Interviewer: What is the target?

Designer: A PaaX family transcriptional regulator from the Patescibacteria group, possibly just one domain.

Interviewer: The target reads: MNVKKVRAGIKALLSALNTNFDWMLIPSRSGTVRRMLSIHYTSFAAEFSKFYPSSIYQGMNSLRRKGLVELRETPKGTEVRITSEGQTQILRHQLGDLQIKVQKKWDGKWRLVFFDVEELNRVKRDRLRELFIKLGFKPLQRSVYVHPYPCDQEIAFLREVIGVPHAVKLVTAEKIENDDDLRVVFGID

The starting 65-residue minibinder reads: MTVEELVEKYKKLLESIAFVFYPDAELIKTQVFKDDDVVILVFIFKYKDDDGEERGMVFFVELDQ

The predicted pose of the binder on its target:
């Protein structure tokens, strides 16, 4: 099997499972064929291979073997659910691809993120620090991090990951005095 | 056919198929997933199961090259 197709299938499957539904139904092949025939769809045979790609099923079985999803068979098809371990691994994978977009021209503003240490336990604080550094923030103080580019969506995602969204603040500062060292660190201007 | 035309074609077909599975099925999300030379279309429907619970149903369509 083509490794690229299976990898694409896993990404498509994980994207489809990123919903609020507990179980997601993938209708059975036989049920789909019967329903196509009942509506007199005569072109189905030529297109069947497109609807049941091996990339999706191989990706799904790979995730099941790793304990990242559960499968159950029903009369209407296969139902898929992300496990608790799968949710953790999917979030870690998404964070690995999450990056703040480097802008061609800096708007002259700084983005400060900080968190209330009294609202978070040590594990959550350490996790937040790790995530800020991974996104390219630099520390100003123990609970304050800075970045030159817009990051509203990335910070919104971090709030979901940490589970205490009110504990994380994002501020757009019009100016930071004495910021030459920051400009050098980020290679701007 | 363009990817946009193919999405519309399969949307219409899949709405008909989903309706036969569950008459209240409603398309709520369409995605186009491109990874290198692989294109996968994703069609997500919501429906109410036999117990009245709102559930999701998904179809995948892999396009040739």
């Amino acid at each position: 099997m083509n490794v690229k197709k299976v990898r694409a299938g896993i990404k498509a499957l994980l994207s489809a499972l990123n919903t609020n539904f507990d179980w997601m139904l993938i209708p059975s092949r036989s049920g789909t064929v019967r329903r196509m025939l009942s509506i007199h769809y005569t072109s189905f045979a030529a297109e069947f291979s497109k609807f049941y790609p091996s990339s999706i099923y191989q990706g799904m079985n790979s995730l099941r073997r790793k304990g990242l999803v559960e499968l159950r068979e029903t009369p209407k098809g296969t139902e898929v659910r992300i496990t608790s371990e799968g949710q953790t691994q999917i979030l870690r994978h998404q964070l690995g691809d999450l990056q703040i977009k480097v802008q061609k021209k800096w708007d002259g503003k700084w983005r400060l993120v900080f968190f209330d240490v009294e609202e978070l336990n040590r594990v959550k604080r350490d996790r937040l620090r790790e995530l800020f550094i991974k996104l390219g923030f630099k520390p100003l103080q123990r609970s304050v991090y800075v970045h030159p580019y817009p990051c509203d969506q990335e910070i919104a995602f971090l709030r979901e990951v940490i589970g205490v969204p009110h504990a994380v603040k994002l501020v757009t500062a019009e100016k930071i005095e004495n910021d030459d060292d920051l400009r050098v660190v980020f290679g701007i201007d | 056919m363009t990817v946009e035309e193919l999405v519309e074609k399969y949307k219409k077909l899949l709405e008909s198929i989903a309706f036969v599975f569950y008459p209240d099925a409603e398309l709520i999300k369409t995605q186009v997933f491109k990874d290198d030379d692989v294109v996968i279309l994703v069609f997500i429907f919501k429906y109410k199961d036999d117990d009245g619970e709102e559930r999701g149903m998904v179809f995948f369509v892999e396009l040739d090259q």

Where does it sit?

Designer: Its helix lies against target M36, Y41 and F51. Its three-stranded sheet covers the target helix bearing A8, A12 and A16, and its third strand pairs with target L25. All structures and mutation effects here are inferred from predictions, not measured.

Interviewer: In that third strand, binder F59 touches target P27, and binder F60 nestles among target A12, L13, A16, I26 and I56. Would F to H at position 59 with F to I at 60 make the binder better?

Designer: Probably not; it looks worse. H59 adds a hydrogen bond to target Y52, but I60 keeps only I56 of those five neighbours, suggesting an underfilled hydrophobic pocket.

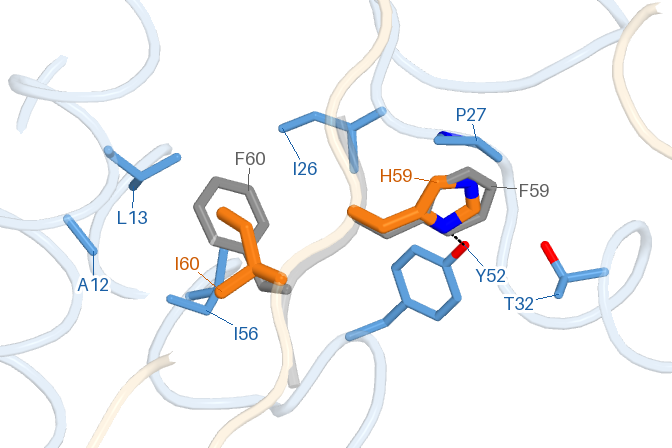
F to H at 59 and F to I at 60 near target P27, Y52 and I56, with old side chains gray, new ones orange and target residues blue. These views use one predicted model apiece and draw its polar contacts as dashes; some don't hold up in repeat predictions, and the text doesn't count them.

Interviewer: Next come D to V at position 37, V to D at 38 and M to W at 57. D37 has no steady partner, V38 touches target K5 and A8, and M57 touches target L25 and P27. True or false: this candidate and the current lead bind about equally?

Designer: False; predicted binding is worse. D38 trades its packing for a salt bridge to target R7, W57 loses P27, and the binder helix releases target E47. Lost packing may outweigh the charge pair.

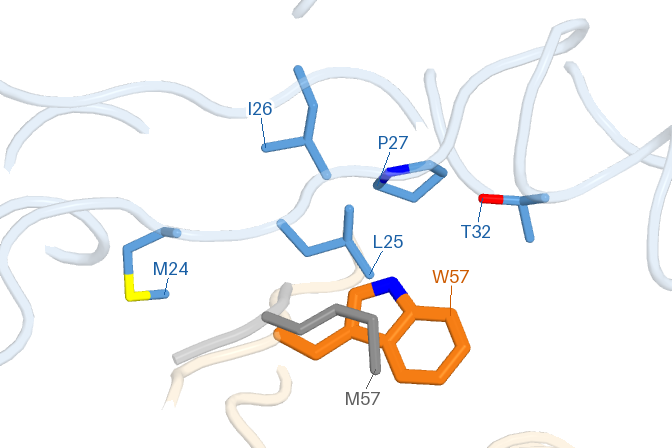
M to W at 57, near target L25 and P27.

Interviewer: Binder V20 and F21, ending the helix, touch target R35; F21 also meets P27, G31 and T32. Binder E26 has no steady contact. How do V to P at position 20, F to D at 21 and E to K at 26 alter recognition?

Designer: Predicted recognition is essentially unchanged. P20 still touches R35, and D21 forms a salt bridge with it, perhaps compensating for the missing ring.

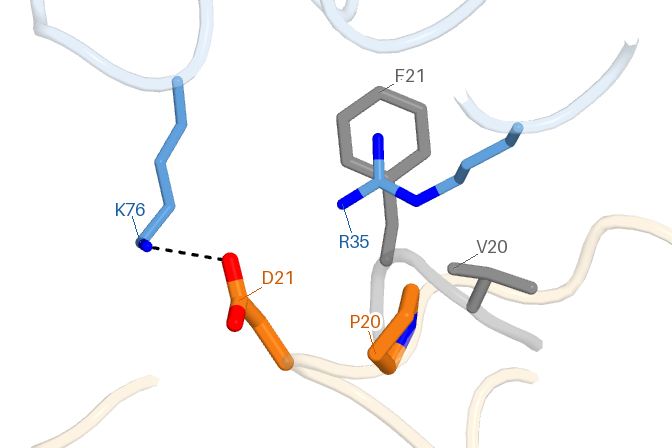
V to P at 20 and F to D at 21 near target R35, with the old binder overlaid on the new pose.

Interviewer: Can I order F to M at position 21 with F to H at 60, replacing both those rings, without worrying about losing binding?

Designer: No, predicted binding drops. M21 retains only target P27, and H60 only target I56. Polar histidine probably suits that greasy pocket poorly.

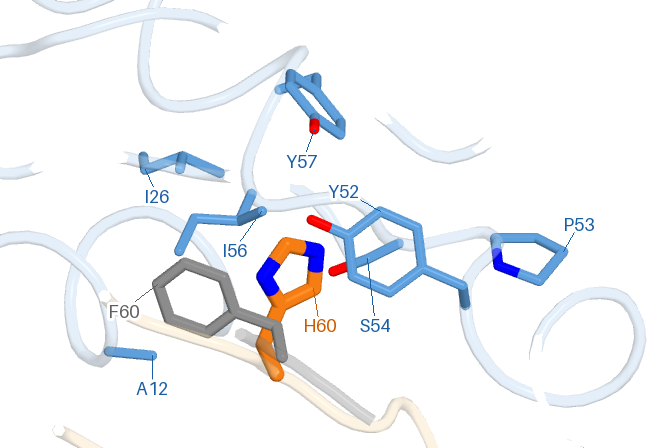
F to H at 60, near target A12, I26 and I56.

Interviewer: Binder L14 touches target F51, and binder I17 touches T32 and M36. What happens with L to F at position 14, I to V at 17 and V to I at 38, the residue over target K5 and A8?

Designer: Predicted binding improves, making this the current lead. F14 spans M36 and F51, V17 keeps M36, and I38 also reaches target K4. Fuller hydrophobic packing may explain it, though no single mutation can be credited.

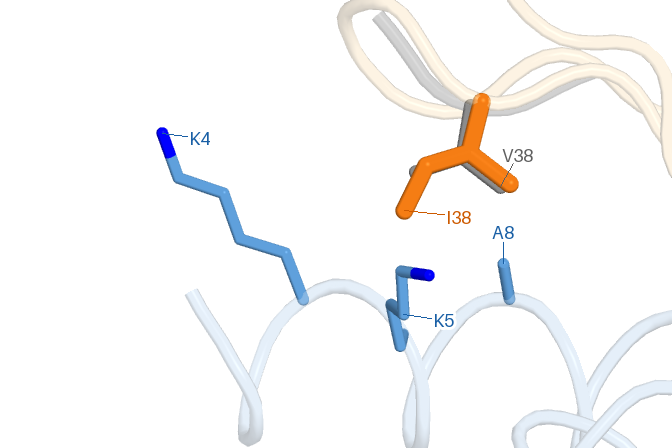
V to I at 38, near target K4, K5 and A8.

Interviewer: Binder K46 rests on the target's F21, and the binder's F21 still sits by target T32 and R35. Does F to Y at position 21 with K to R at 46 hold the target more tightly?

Designer: Seemingly not; the modelled grip stays similar. Y21 hydrogen-bonds to T32's backbone and reaches target K76, while R46 keeps its partner. Both largely preserve the original chemistry.

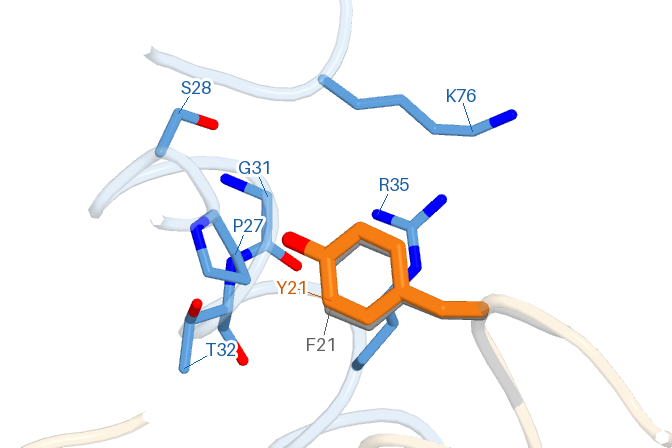
F to Y at 21, near target T32, R35 and K76.

Interviewer: Binder F33 covers target A12 and S15, G56 pairs backbones with target L25, and F60 occupies its pocket. Would F to L at position 33, G to A at 56 and F to Y at 60 help?

Designer: Probably not; the prediction is worse. The pose shifts, Y60 loses target A12, A16 and I26, and binder F14 leaves M36 and F51. A56 keeps the backbone pairing. The pocket may not accommodate tyrosine's hydroxyl.

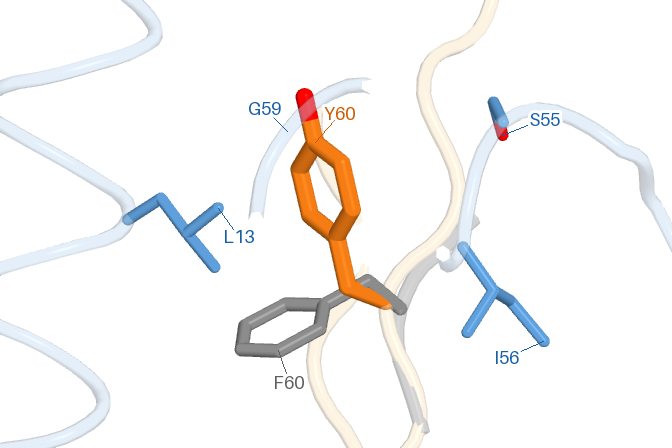
F to Y at 60 near target L13 and I56, with the old binder overlaid on the new pose.

Interviewer: Now I to E at position 44, E to L at 54 and G to N at 56. I44 touches target A16 and M24, E54 grazes target F21, and G56 pairs with L25. True or false: binding about matches the current lead's?

Designer: False; it is predicted to be far worse, with no reliable placement to inspect. Burying a charge at 44 could be costly, but the cause is unresolved.

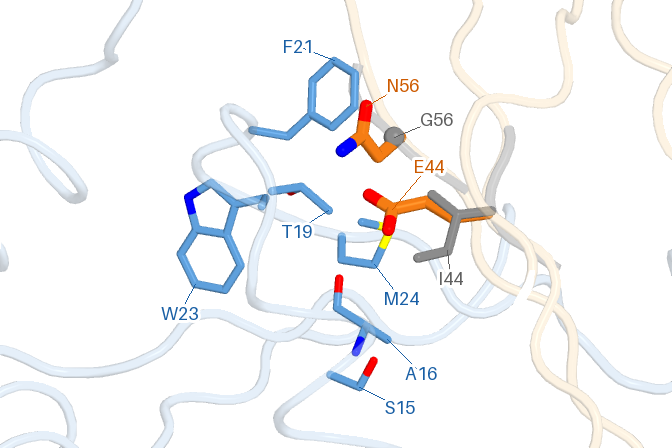
I to E at 44 and G to N at 56, laid onto the earlier pose near target A16 and M24.

Interviewer: How does recognition change with F to Y at position 21, beside target T32, and F to H at 33, over target A12 and S15?

Designer: In the prediction, hardly at all. Y21 hydrogen-bonds to T32, and H33 keeps A12 but loses S15. Both positions appear to tolerate a more polar ring.

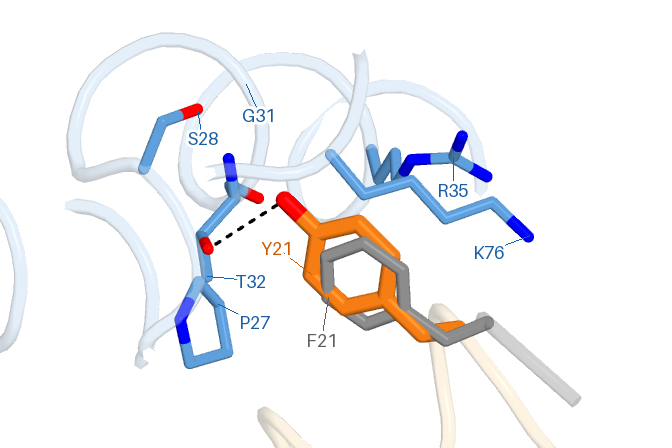
F to Y at 21, near target P27, T32 and R35.

Interviewer: Can I safely order F to M at position 60, in the pocket, with D to A at 64, a loop residue without steady contacts?

Designer: No, predicted binding falls sharply. M60 touches target L13 and I56 but loses A12, A16 and I26, and A64 finds no partner. Hydrophobicity alone seems insufficient; the ring's shape probably matters.

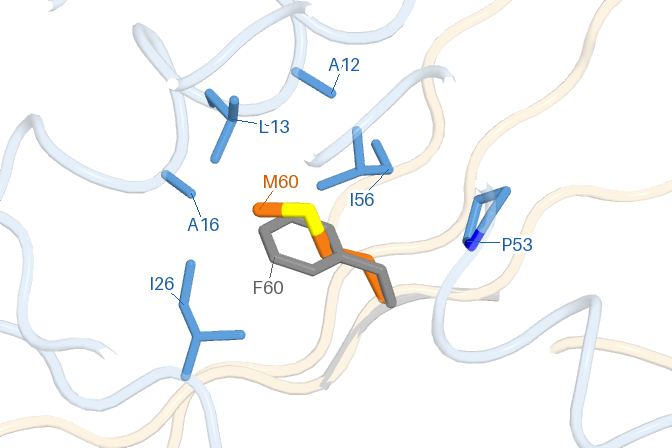
F to M at 60, near target L13, I26 and I56.

Interviewer: Binder L13 touches target M36, Y41 and F51, D50 bridges to target K76, and F60 fills the pocket. What happens with L to R at position 13, D to S at 50 and F to V at 60?

Designer: Predicted binding deteriorates. R13 gains a salt bridge with target E47, but S50 loses K76, and V60 touches only target P53 and I56. Valine is plausibly too small.

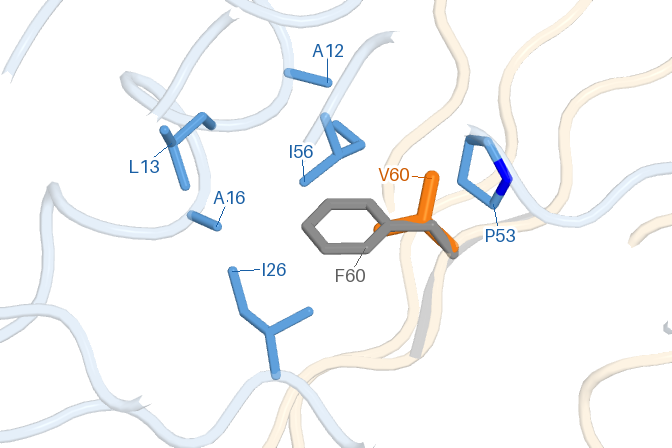
F to V at 60, near target P53 and I56.

Interviewer: In the sheet, K29 brushes target S15 and N18, I40 covers A8 and A12, and V58 touches M24 and pairs with L25. Do K to R at position 29, I to F at 40 and V to Y at 58 tighten the hold?

Designer: Seemingly not; the modelled grip loosens greatly. All three gain contacts, yet binder D35 loses its bridge to target R7, and binder E62 its backbone bond to K50. Two added rings may crowd the sheet against the target.

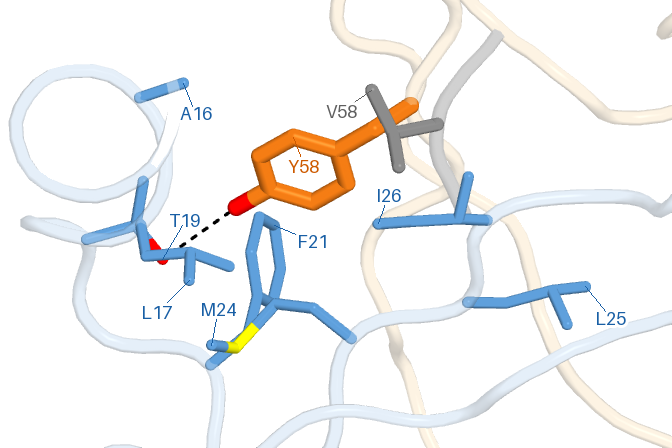
V to Y at 58, near target A16, M24 and L25.

Interviewer: Would that K to R at position 29 help alongside I to L at 44, which touches target A16 and M24?

Designer: Probably not; predicted binding looks unchanged. R29 hydrogen-bonds to the backbone of target S15 and N18, while L44 keeps only M24. Gain and loss may cancel.

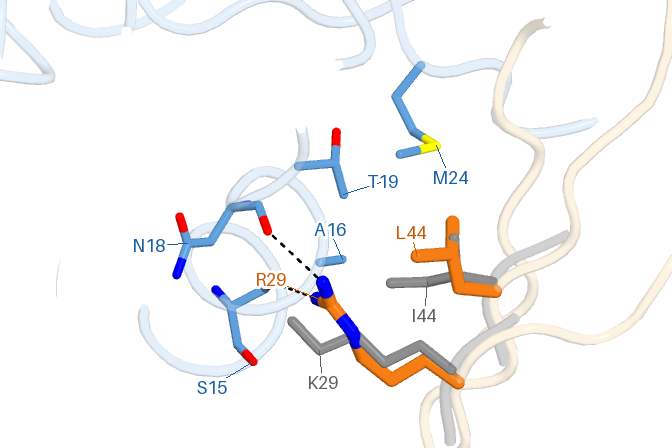
K to R at 29 and I to L at 44, near target S15, N18 and M24.

Interviewer: Consider L to I at position 13, against target M36, Y41 and F51, with F to Y at 59, against target P27. True or false: binding stays about equal?

Designer: False; predicted binding is better, and this becomes the current lead. I13 keeps only Y41, and Y59 stays on P27. Binder S16 now meets target I39, and V17 meets R35. The helix may seat better, but the contacts don't clearly explain the gain.

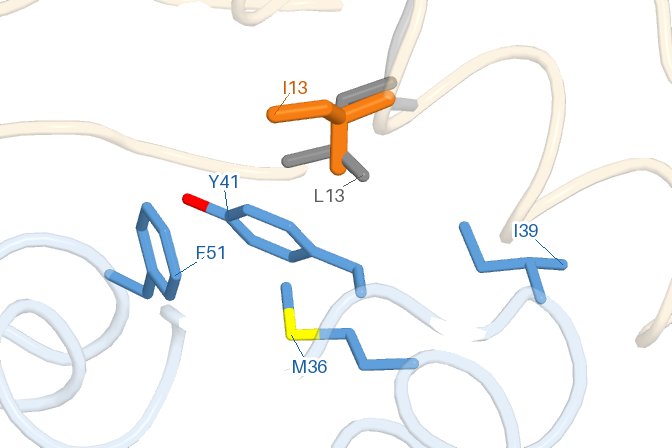
L to I at 13, near target M36, Y41 and F51.

Interviewer: Binder M57 and V58 lie along target M24, L25 and P27. How do M to L at position 57 and V to G at 58 alter recognition?

Designer: Predicted recognition worsens greatly, and the pose shifts. L57 loses P27, while G58 loses the backbone bond to L25 and barely reaches M24. Flexible glycine probably undermines the strand pairing.

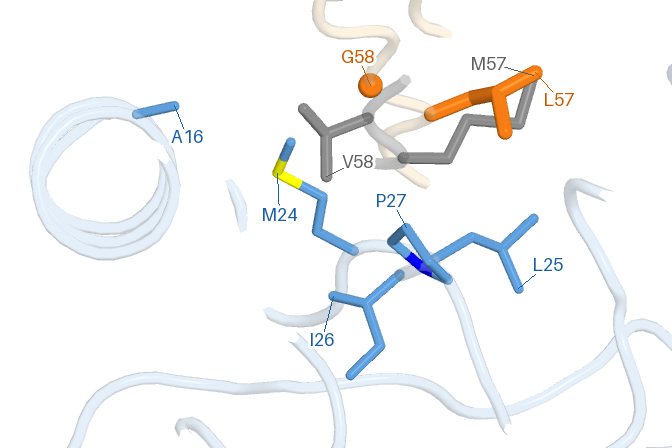
M to L at 57 and V to G at 58, near target M24, L25 and P27.

Interviewer: Binder I44 now touches target A16, and E54 grazes target F21. Can I order I to L at position 44 with E to G at 54 without worry?

Designer: No, predicted binding is far worse, and no dependable pose emerges. L44 was tolerated in an earlier lead, so suspicion falls on G54, perhaps through destabilising the strand.

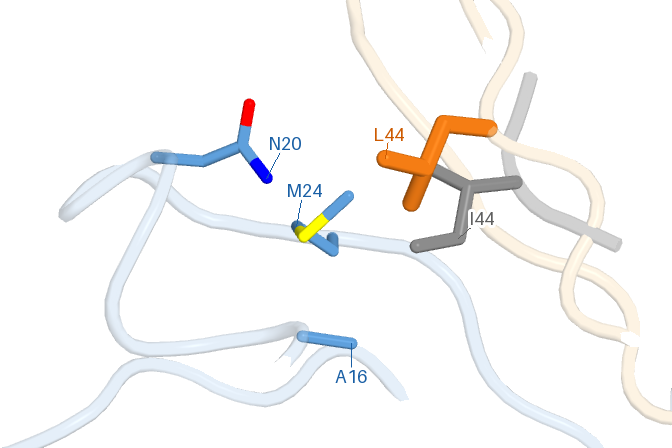
I to L at 44, near target A16 and M24.

Interviewer: Which design comes out best?

Designer: The one carrying I13, F14, V17, I38 and Y59. It is predicted to bind far better than the start, with a confidently modelled interface: MTVEELVEKYKKIFESVAFVFYPDAELIKTQVFKDDDIVILVFIFKYKDDDGEERGMVYFVELDQ

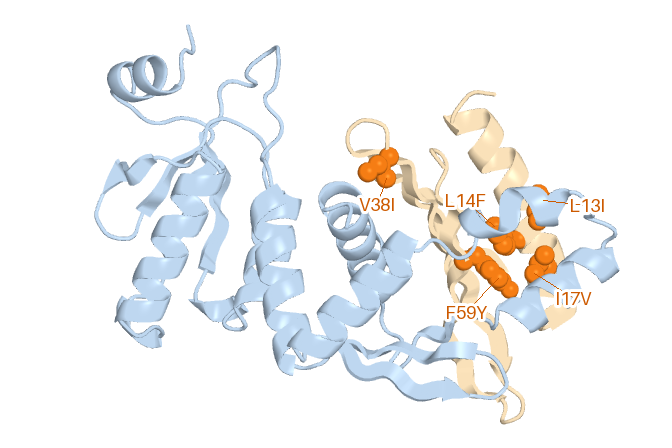
The final complex, with the target pale blue, the binder pale orange and changed side chains as orange spheres.

Interviewer: What does this target want from a binder?

Designer: The predictions favor phenylalanine at binder position 60, in the pocket around target A12, I26 and I56. Every candidate replacing it fares worse, though each carries other mutations. They favor an intact strand pairing with target L25, with M57, V58 and an aromatic residue at 59.

Hydrophobic residues suit binder positions 13, 14 and 17, facing target M36, Y41 and F51, and compact branched ones suit 38, 40 and 44 along the target helix. Positions 21, 29 and 33 allow some variety. The predictions caution against glycine at 54 or 58, rings at both 40 and 58, and giving up core packing for a salt bridge.